# Nanobody variants against a bacterial anti-sigma factor antagonist

A glycine set into a helix, leaving a stretch of surface with no side chain, was the most distinctive residue of the site on this target, a bacterial anti-sigma factor antagonist. All structures and binding outcomes here were predicted by computation, and none came from an experiment.

Target sequence: MNTPIDIKKKSVGSVEIFEFHGELDETNADKTFTAVYNTIGDFTGKKIIFNLSGLKYLNSKSIGYIADIFSNIEDGNGTMYITNMTEEVKDTLELVGITSIISIADTEEEALTAIGA

Starting nanobody: EVQLVESGGGLVQPGGSLRLSCAASGFTFGVGDVIHWVRRAPGKGEELVARINPIAGVTYYADSVKGRFTISADISKNTAYLQMNSLRVEDTAVYYCARSPLGRGGYSDNLANAHWGQGTLVTVSS

A model of the two together, with the target as the first chain:
Amino acid sequence: MNTPIDIKKKSVGSVEIFEFHGELDETNADKTFTAVYNTIGDFTGKKIIFNLSGLKYLNSKSIGYIADIFSNIEDGNGTMYITNMTEEVKDTLELVGITSIISIADTEEEALTAIGA
Amino acid sequence: EVQLVESGGGLVQPGGSLRLSCAASGFTFGVGDVIHWVRRAPGKGEELVARINPIAGVTYYADSVKGRFTISADISKNTAYLQMNSLRVEDTAVYYCARSPLGRGGYSDNLANAHWGQGTLVTVSS
């Protein structure tokens, strides 16, 4: 049985925004991130926001996927932001060191401004 | 002190198989770790063979080895593996295991700052 997770995708100019709603765990991480990889396609020059306002929990495997996406975006000279973290998700990502590596903004609009969209 | 120790290299005939191991110490595999297998043949530069994020299981393979080599990790043993099947003479090289941190600059720049093992020689010859 898979834990519910929903990804809503939108674009603002050239910036692709993925909104996560639910929880990411061992039952849904692979399927969820496969869909995200397919939607992104080629990482070259990509500008990506992961809006986590609806995300209540994520496991280590999901963090690994986020790290892989970030690394591919960096190799392609793109930009990635994480926005709107809940307190629990923020604590988790800070503990593993992700927030010191990937750009963070409090809101989606702040990230769009930083990217220049 | 971070250390990576490769083993499992040797002499093998074309079409044969070898399994390389990369035993890590001084750190435990985490979400910020990427393990690479890189090879250097005589007179040639370094070629990325495969990489894995051990936690997520996300892998990459060079086109020259895709379908023949399999990278894996055993988190409980803090060890990564490269299963090499259908070996060819052109696979002859010193194979290095490397651990890179996650960071700005992506996989390419972070591999330049990786921790490297001493390498293990693989010779594919009749």
């Amino acid at each position: 049985m898979n834990t519910p997770i929903d990804i809503k995708k939108k674009s603002v100019g050239s910036v692709e925004i993925f909104e996560f709603h639910g929880e990411l765990d061992e039952t849904n991480a692979d399927k969820t991130f496969t869909a995200v990889y397919n939607t992104i396609g080629d990482f070259t020059g990509k500008k990506i926001i992961f809006n986590l306002s609806g995300l209540k929990y994520l496991n280590s495997k999901s963090i690994g996927y986020i790290a892989d996406i970030f690394s591919n975006i960096e190799d392609g000279n793109g930009t990635m932001y994480i926005t709107n973290m809940t307190e629990e998700v923020k604590d988790t990502l800070e503990l593993v060191g992700i927030t010191s590596i990937i750009s963070i903004a409090d809101t989606e609009e702040e990230a769009l401004t930083a990217i220049g969209a | 002190e971070v250390q990576l120790v490769e083993s499992g290299g040797g002499l093998v005939q074309p079409g044969g198989s070898l399994r390389l191991s990369c035993a890590a110490s001084g750190f435990t595999f985490g979400v910020g770790d990427v393990i690479h297998w890189v090879r250097r043949a005589p007179g040639k530069g370094e070629e990325l063979v495969a990489r894995i994020n051990p936690i997520a299981g996300v892998t990459y393979y060079a086109d020259s080895v895709k379908g023949r080599f399999t990278i894996s990790a055993d988190i409980s043993k803090n060890t990564a593996y490269l299963q090499m099947n259908s070996l060819r003479v052109e696979d002859t090289a010193v194979y290095y295991c490397a651990r890179s941190p996650l960071g700005r600059g992506g996989y390419s720049d972070n591999l330049a700052n990786a921790h490297w093992g001493q390498g293990t020689l693989v010779t594919v010859s009749s």

That glycine, target G64, lay against the binder's CDR2 loop, while CDR3 followed the helical surface toward target D75 and CDR1 reached target S60, I63 and V96. Numbering is sequential along each chain and follows no antibody scheme. Each variant was made from the template, meaning the best design up to that point, and compared with it.

## L102I

Binder L102, in CDR3, rested against target A67 and I101. Predicted binding improved after its replacement by isoleucine, and this variant became the template.

The isoleucine kept only the contact with target A67, so the contacts alone did not explain the gain. A side chain that branches next to the backbone may have suited the loop's shape better.

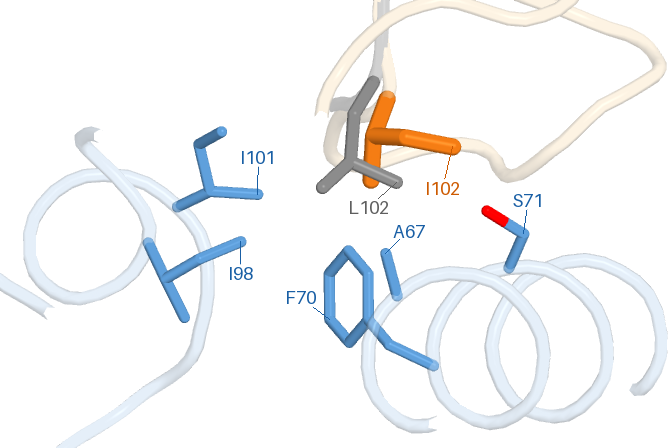
L102I, with the old side chain in gray, the new one in orange, and target A67, F70, S71, I98 and I101 in blue. Here and below, any dashes link polar atoms that lie close in one sampled model; a bond that most other predictions lack is treated as absent in the text.

## V58F

In CDR2, binder V58 lay against the helical target residues Y65 and D68. The V58F variant was predicted to lose a great deal of affinity and was set aside.

Phenylalanine touched the same two residues. The space beside the helix probably suited a compact side chain better than a rigid ring, although the contacts did not show this directly.

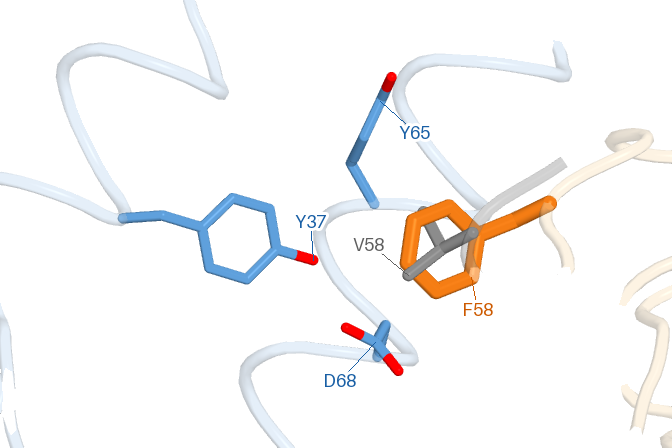
V58F beside target Y37, Y65 and D68.

## R104I

Binder R104, in CDR3, only grazed target F70, E74, I101 and S103 in the template. In the model, isoleucine here appeared to leave the nanobody worse at binding, so arginine stayed.

Isoleucine still brushed the first three but no longer reached target S103. Arginine's long, charged side chain can donate hydrogen bonds and complement an acid such as target E74, and losing those options may have been the cost.

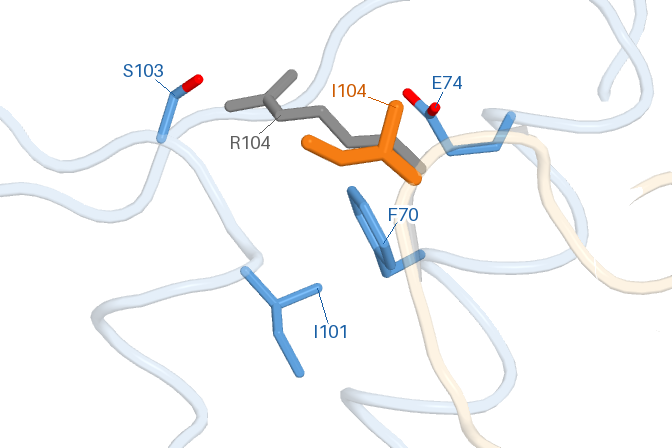
R104I with target F70, E74, I101 and S103.

## G32L

Binder G32, in CDR1, had no consistent contact with the target. Replacing it with leucine made the nanobody bind better in the prediction, and L32 joined I102 in the template.

Leucine settled against target G97, a loop residue, and the neighboring I98. Elsewhere, binder R104 gained contact with target I101 and a hydrogen bond to the backbone of target S100. The likely benefit was covering a nonpolar patch that glycine could not reach.

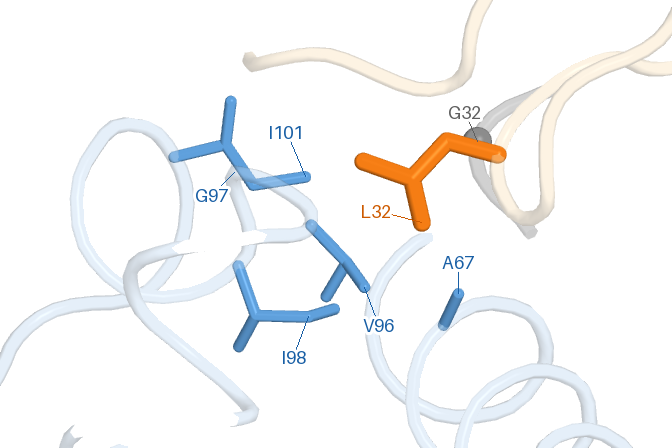
G32L among target A67, V96, G97, I98 and I101.

## R51S

Binder R51, in CDR2, made only glancing contact with target D68 and N72. Computed binding fell after its replacement by serine, and the template kept R51.

Serine had no steady partner on the target. The rest of CDR2 adjusted: binder I55 and A56 gained contact with target S60 and G64, respectively, while binder V58 left target G64. A positive charge near the acidic target D68 may have helped even without close contact.

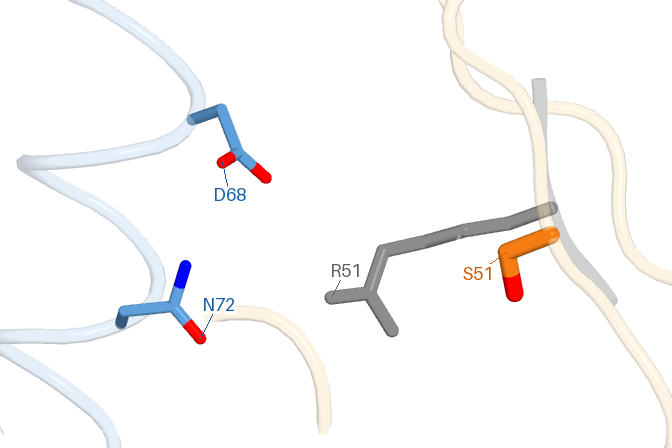
R51S near target D68 and N72.

## S108Y

Binder S108, in CDR3, hydrogen-bonded to target D75 through both backbone and side chain. The S108Y variant was expected to keep about the affinity of the template, which was retained.

Tyrosine preserved only the backbone bond. The serine hydroxyl's bond apparently added little, as is common where water competes for the same polar groups.

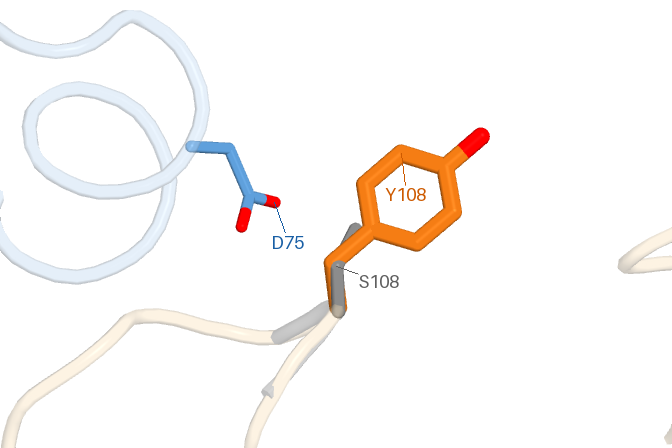
S108Y next to target D75.

## L32W

Binder L32 sat against target G97 and I98. In the model, tryptophan at this CDR1 position appeared to leave the nanobody far worse at binding, and leucine was kept.

Tryptophan touched target V96, G97, I98 and I101 and hydrogen-bonded to the V96 backbone. However, binder V31 lost its contact with target V96, and binder R104 lost its bond to the backbone of target S100. The large ring probably made room for itself at its neighbors' expense, so touching more residues did not mean a better fit.

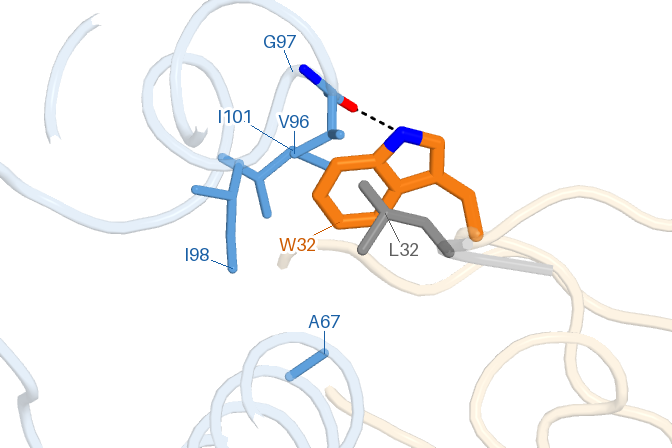
L32W among target A67, V96, G97, I98 and I101.

## A56P

Binder A56, in CDR2, lightly brushed target S60, K61 and G64. Proline in its place made the nanobody a better predicted binder, and the template now carried L32, P56 and I102.

Proline nestled against target K61, G64 and Y65. Binder I55 gained contact with target S60, and binder R104 bonded to the backbone of target I101, while binder L32 and V58 lost contact with target I98 and G64, respectively. The compact ring plausibly filled the shallow hollow over the helix's glycine, and it may also have stiffened the binder loop.

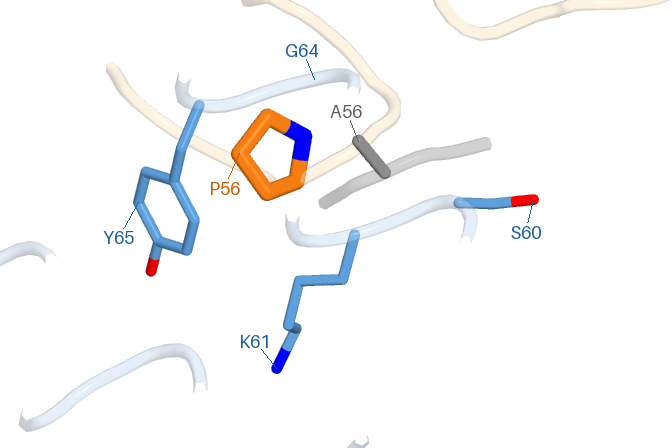
A56P with target S60, K61, G64 and Y65.

## P56N

Binder P56 covered target K61, G64 and Y65. Modelled binding dropped sharply after its replacement by asparagine, so proline remained.

Asparagine contacted target S60 instead. Binder V31 came away from target S60 and I63, and binder I55 from target S60. A new salt bridge from binder R51 to target D68 and contact between binder V58 and target G64 did not compensate. The polar amide probably fitted the hollow poorly and shifted the nanobody on the helix.

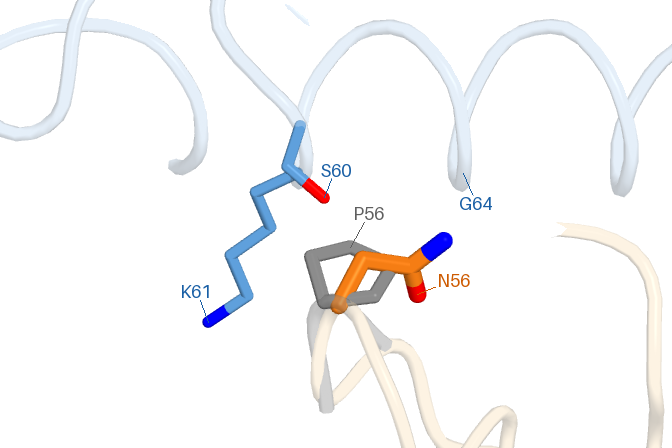
P56N with target S60, K61 and G64, the old binder overlaid on the new pose.

## Y107L

Binder Y107, in CDR3, leaned on target D68 and S71, with its hydroxyl bonded to target D68 and its backbone to target D75. The Y107L variant was predicted to lose affinity and was not carried forward.

Leucine kept the backbone bond and lay against target D75, but gave up the other contacts. Binder S108 lost both bonds to target D75 and binder I55 left target S60, while binder N53 bonded to target D68 and binder V31 met target G64. Tyrosine likely suited this stretch because it offered both a broad ring and a polar tip.

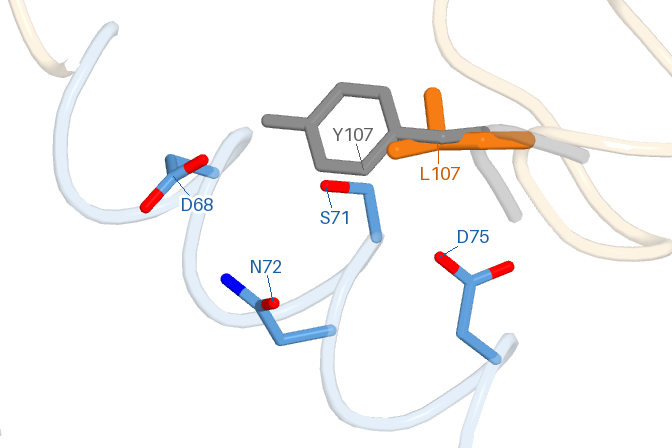
Y107L alongside target D68, S71, N72 and D75.

## S108L

Binder S108 still held target D75 by backbone and side-chain hydrogen bonds. In the model, leucine here appeared to leave the nanobody no better or worse at binding, and serine stayed.

Leucine lost both bonds and only skimmed target D75, while binder Y107 gained contact with that residue and binder L32 with target I98. Either these gains offset the loss or, as the tyrosine variant also suggested, position 108 contributed little.

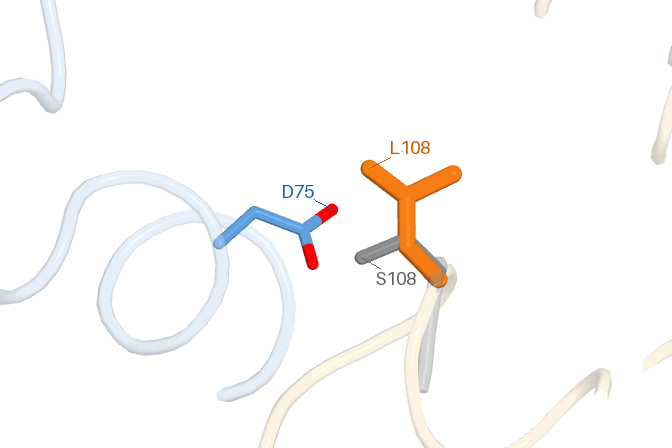
S108L next to target D75.

## V58W

Binder V58 continued to touch target Y65 and D68. Tryptophan at this position made predicted binding much worse, and the template was unchanged.

The ring kept target Y65 and reached target Y37, but left target D68. Together with the phenylalanine variant, this suggested that aromatic bulk did not sit comfortably between CDR2 and the helix.

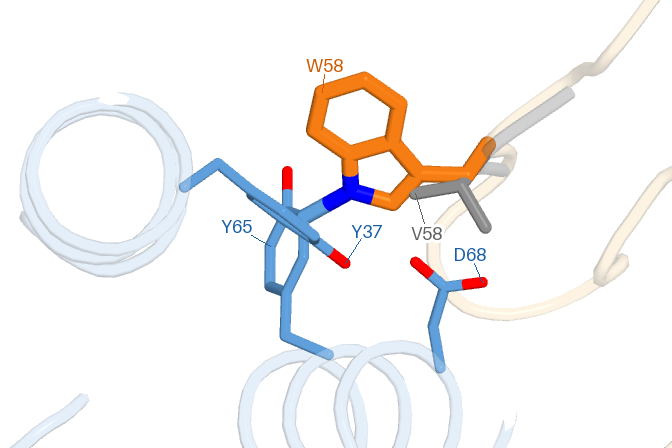
V58W beside target Y37, Y65 and D68.

## P56Y

Binder P56, seated on target K61, G64 and Y65, was replaced by tyrosine. Computed binding was greatly reduced, and proline was kept.

Tyrosine lay on target S60, I63 and G64. The changes elsewhere matched those with asparagine, including the binder's new R51 salt bridge and its lost V31 and I55 contacts. Two unlike side chains causing the same disturbance pointed to limited room over the glycine.

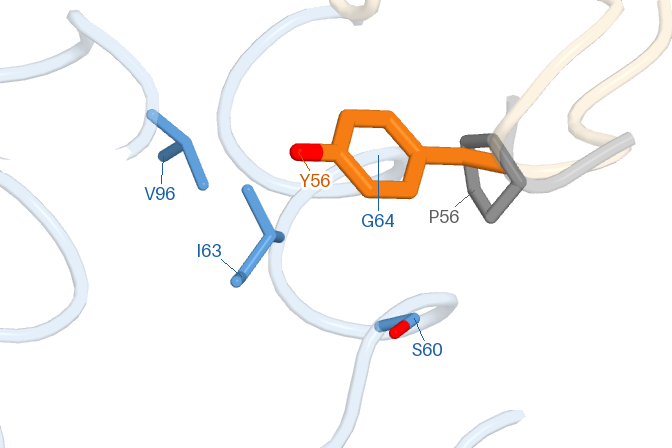
P56Y with target S60, I63, G64 and V96, the old binder overlaid on the new pose.

## I102V

Binder I102 rested on target A67. The I102V variant was predicted to keep roughly the template's affinity, so isoleucine remained.

Valine held the same contact, and binder L32 gained one with target I98. Isoleucine's extra carbon seemed dispensable, consistent with a preference for the early branching that these two residues share and leucine lacks.

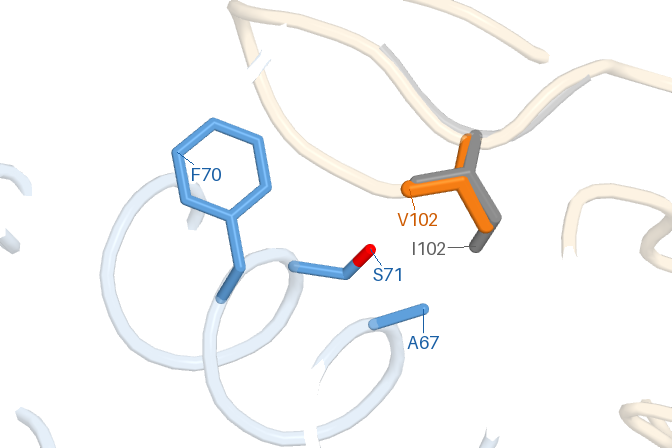
I102V with target A67, F70 and S71.

## L32I

In this template, binder L32 contacted target V96, G97 and I101. Isoleucine appeared to leave modelled binding about where it was, and leucine was retained.

Isoleucine only grazed target V96, I98 and I101, while binder I102 gained contact with target F70. A medium-sized aliphatic side chain seemed sufficient here, with its exact shape mattering less.

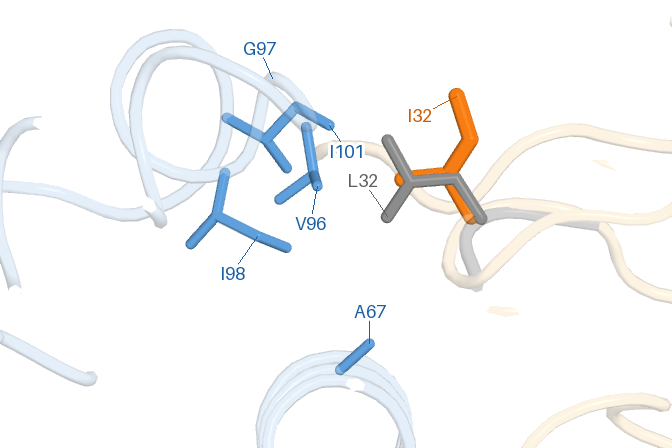
L32I among target A67, V96, G97, I98 and I101.

## G32L, A56P and L102I together

The best design overall carried these three replacements and was predicted to bind far better than the starting nanobody, with a confidently modelled interface.

Final nanobody: EVQLVESGGGLVQPGGSLRLSCAASGFTFGVLDVIHWVRRAPGKGEELVARINPIPGVTYYADSVKGRFTISADISKNTAYLQMNSLRVEDTAVYYCARSPIGRGGYSDNLANAHWGQGTLVTVSS

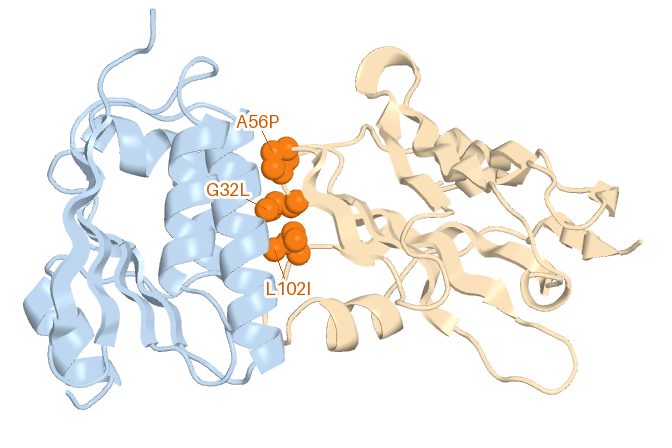
The whole final complex, with the target in pale blue, the binder in pale orange, and the side chains changed by G32L, A56P and L102I as orange spheres.

The predictions favored compact, nonpolar binder side chains along the helix: proline at 56 over target G64, valine at 58 against target Y65 and D68, and isoleucine or valine at 102 on target A67. They also favored leucine or isoleucine at binder position 32, beside the nonpolar patch around target V96 and I101. Binder V31, I55 and G105 contributed contacts but were not varied.

On the polar parts of the site, the predictions favored keeping binder Y107 on target D68 and S71, binder R51 near target D68, and binder R104 within bonding reach of target I101 and S103. Binder position 108 accepted serine, tyrosine or leucine about equally. The replacements to avoid, with the largest predicted losses, were tryptophan at 32, asparagine or tyrosine at 56, and phenylalanine or tryptophan at 58.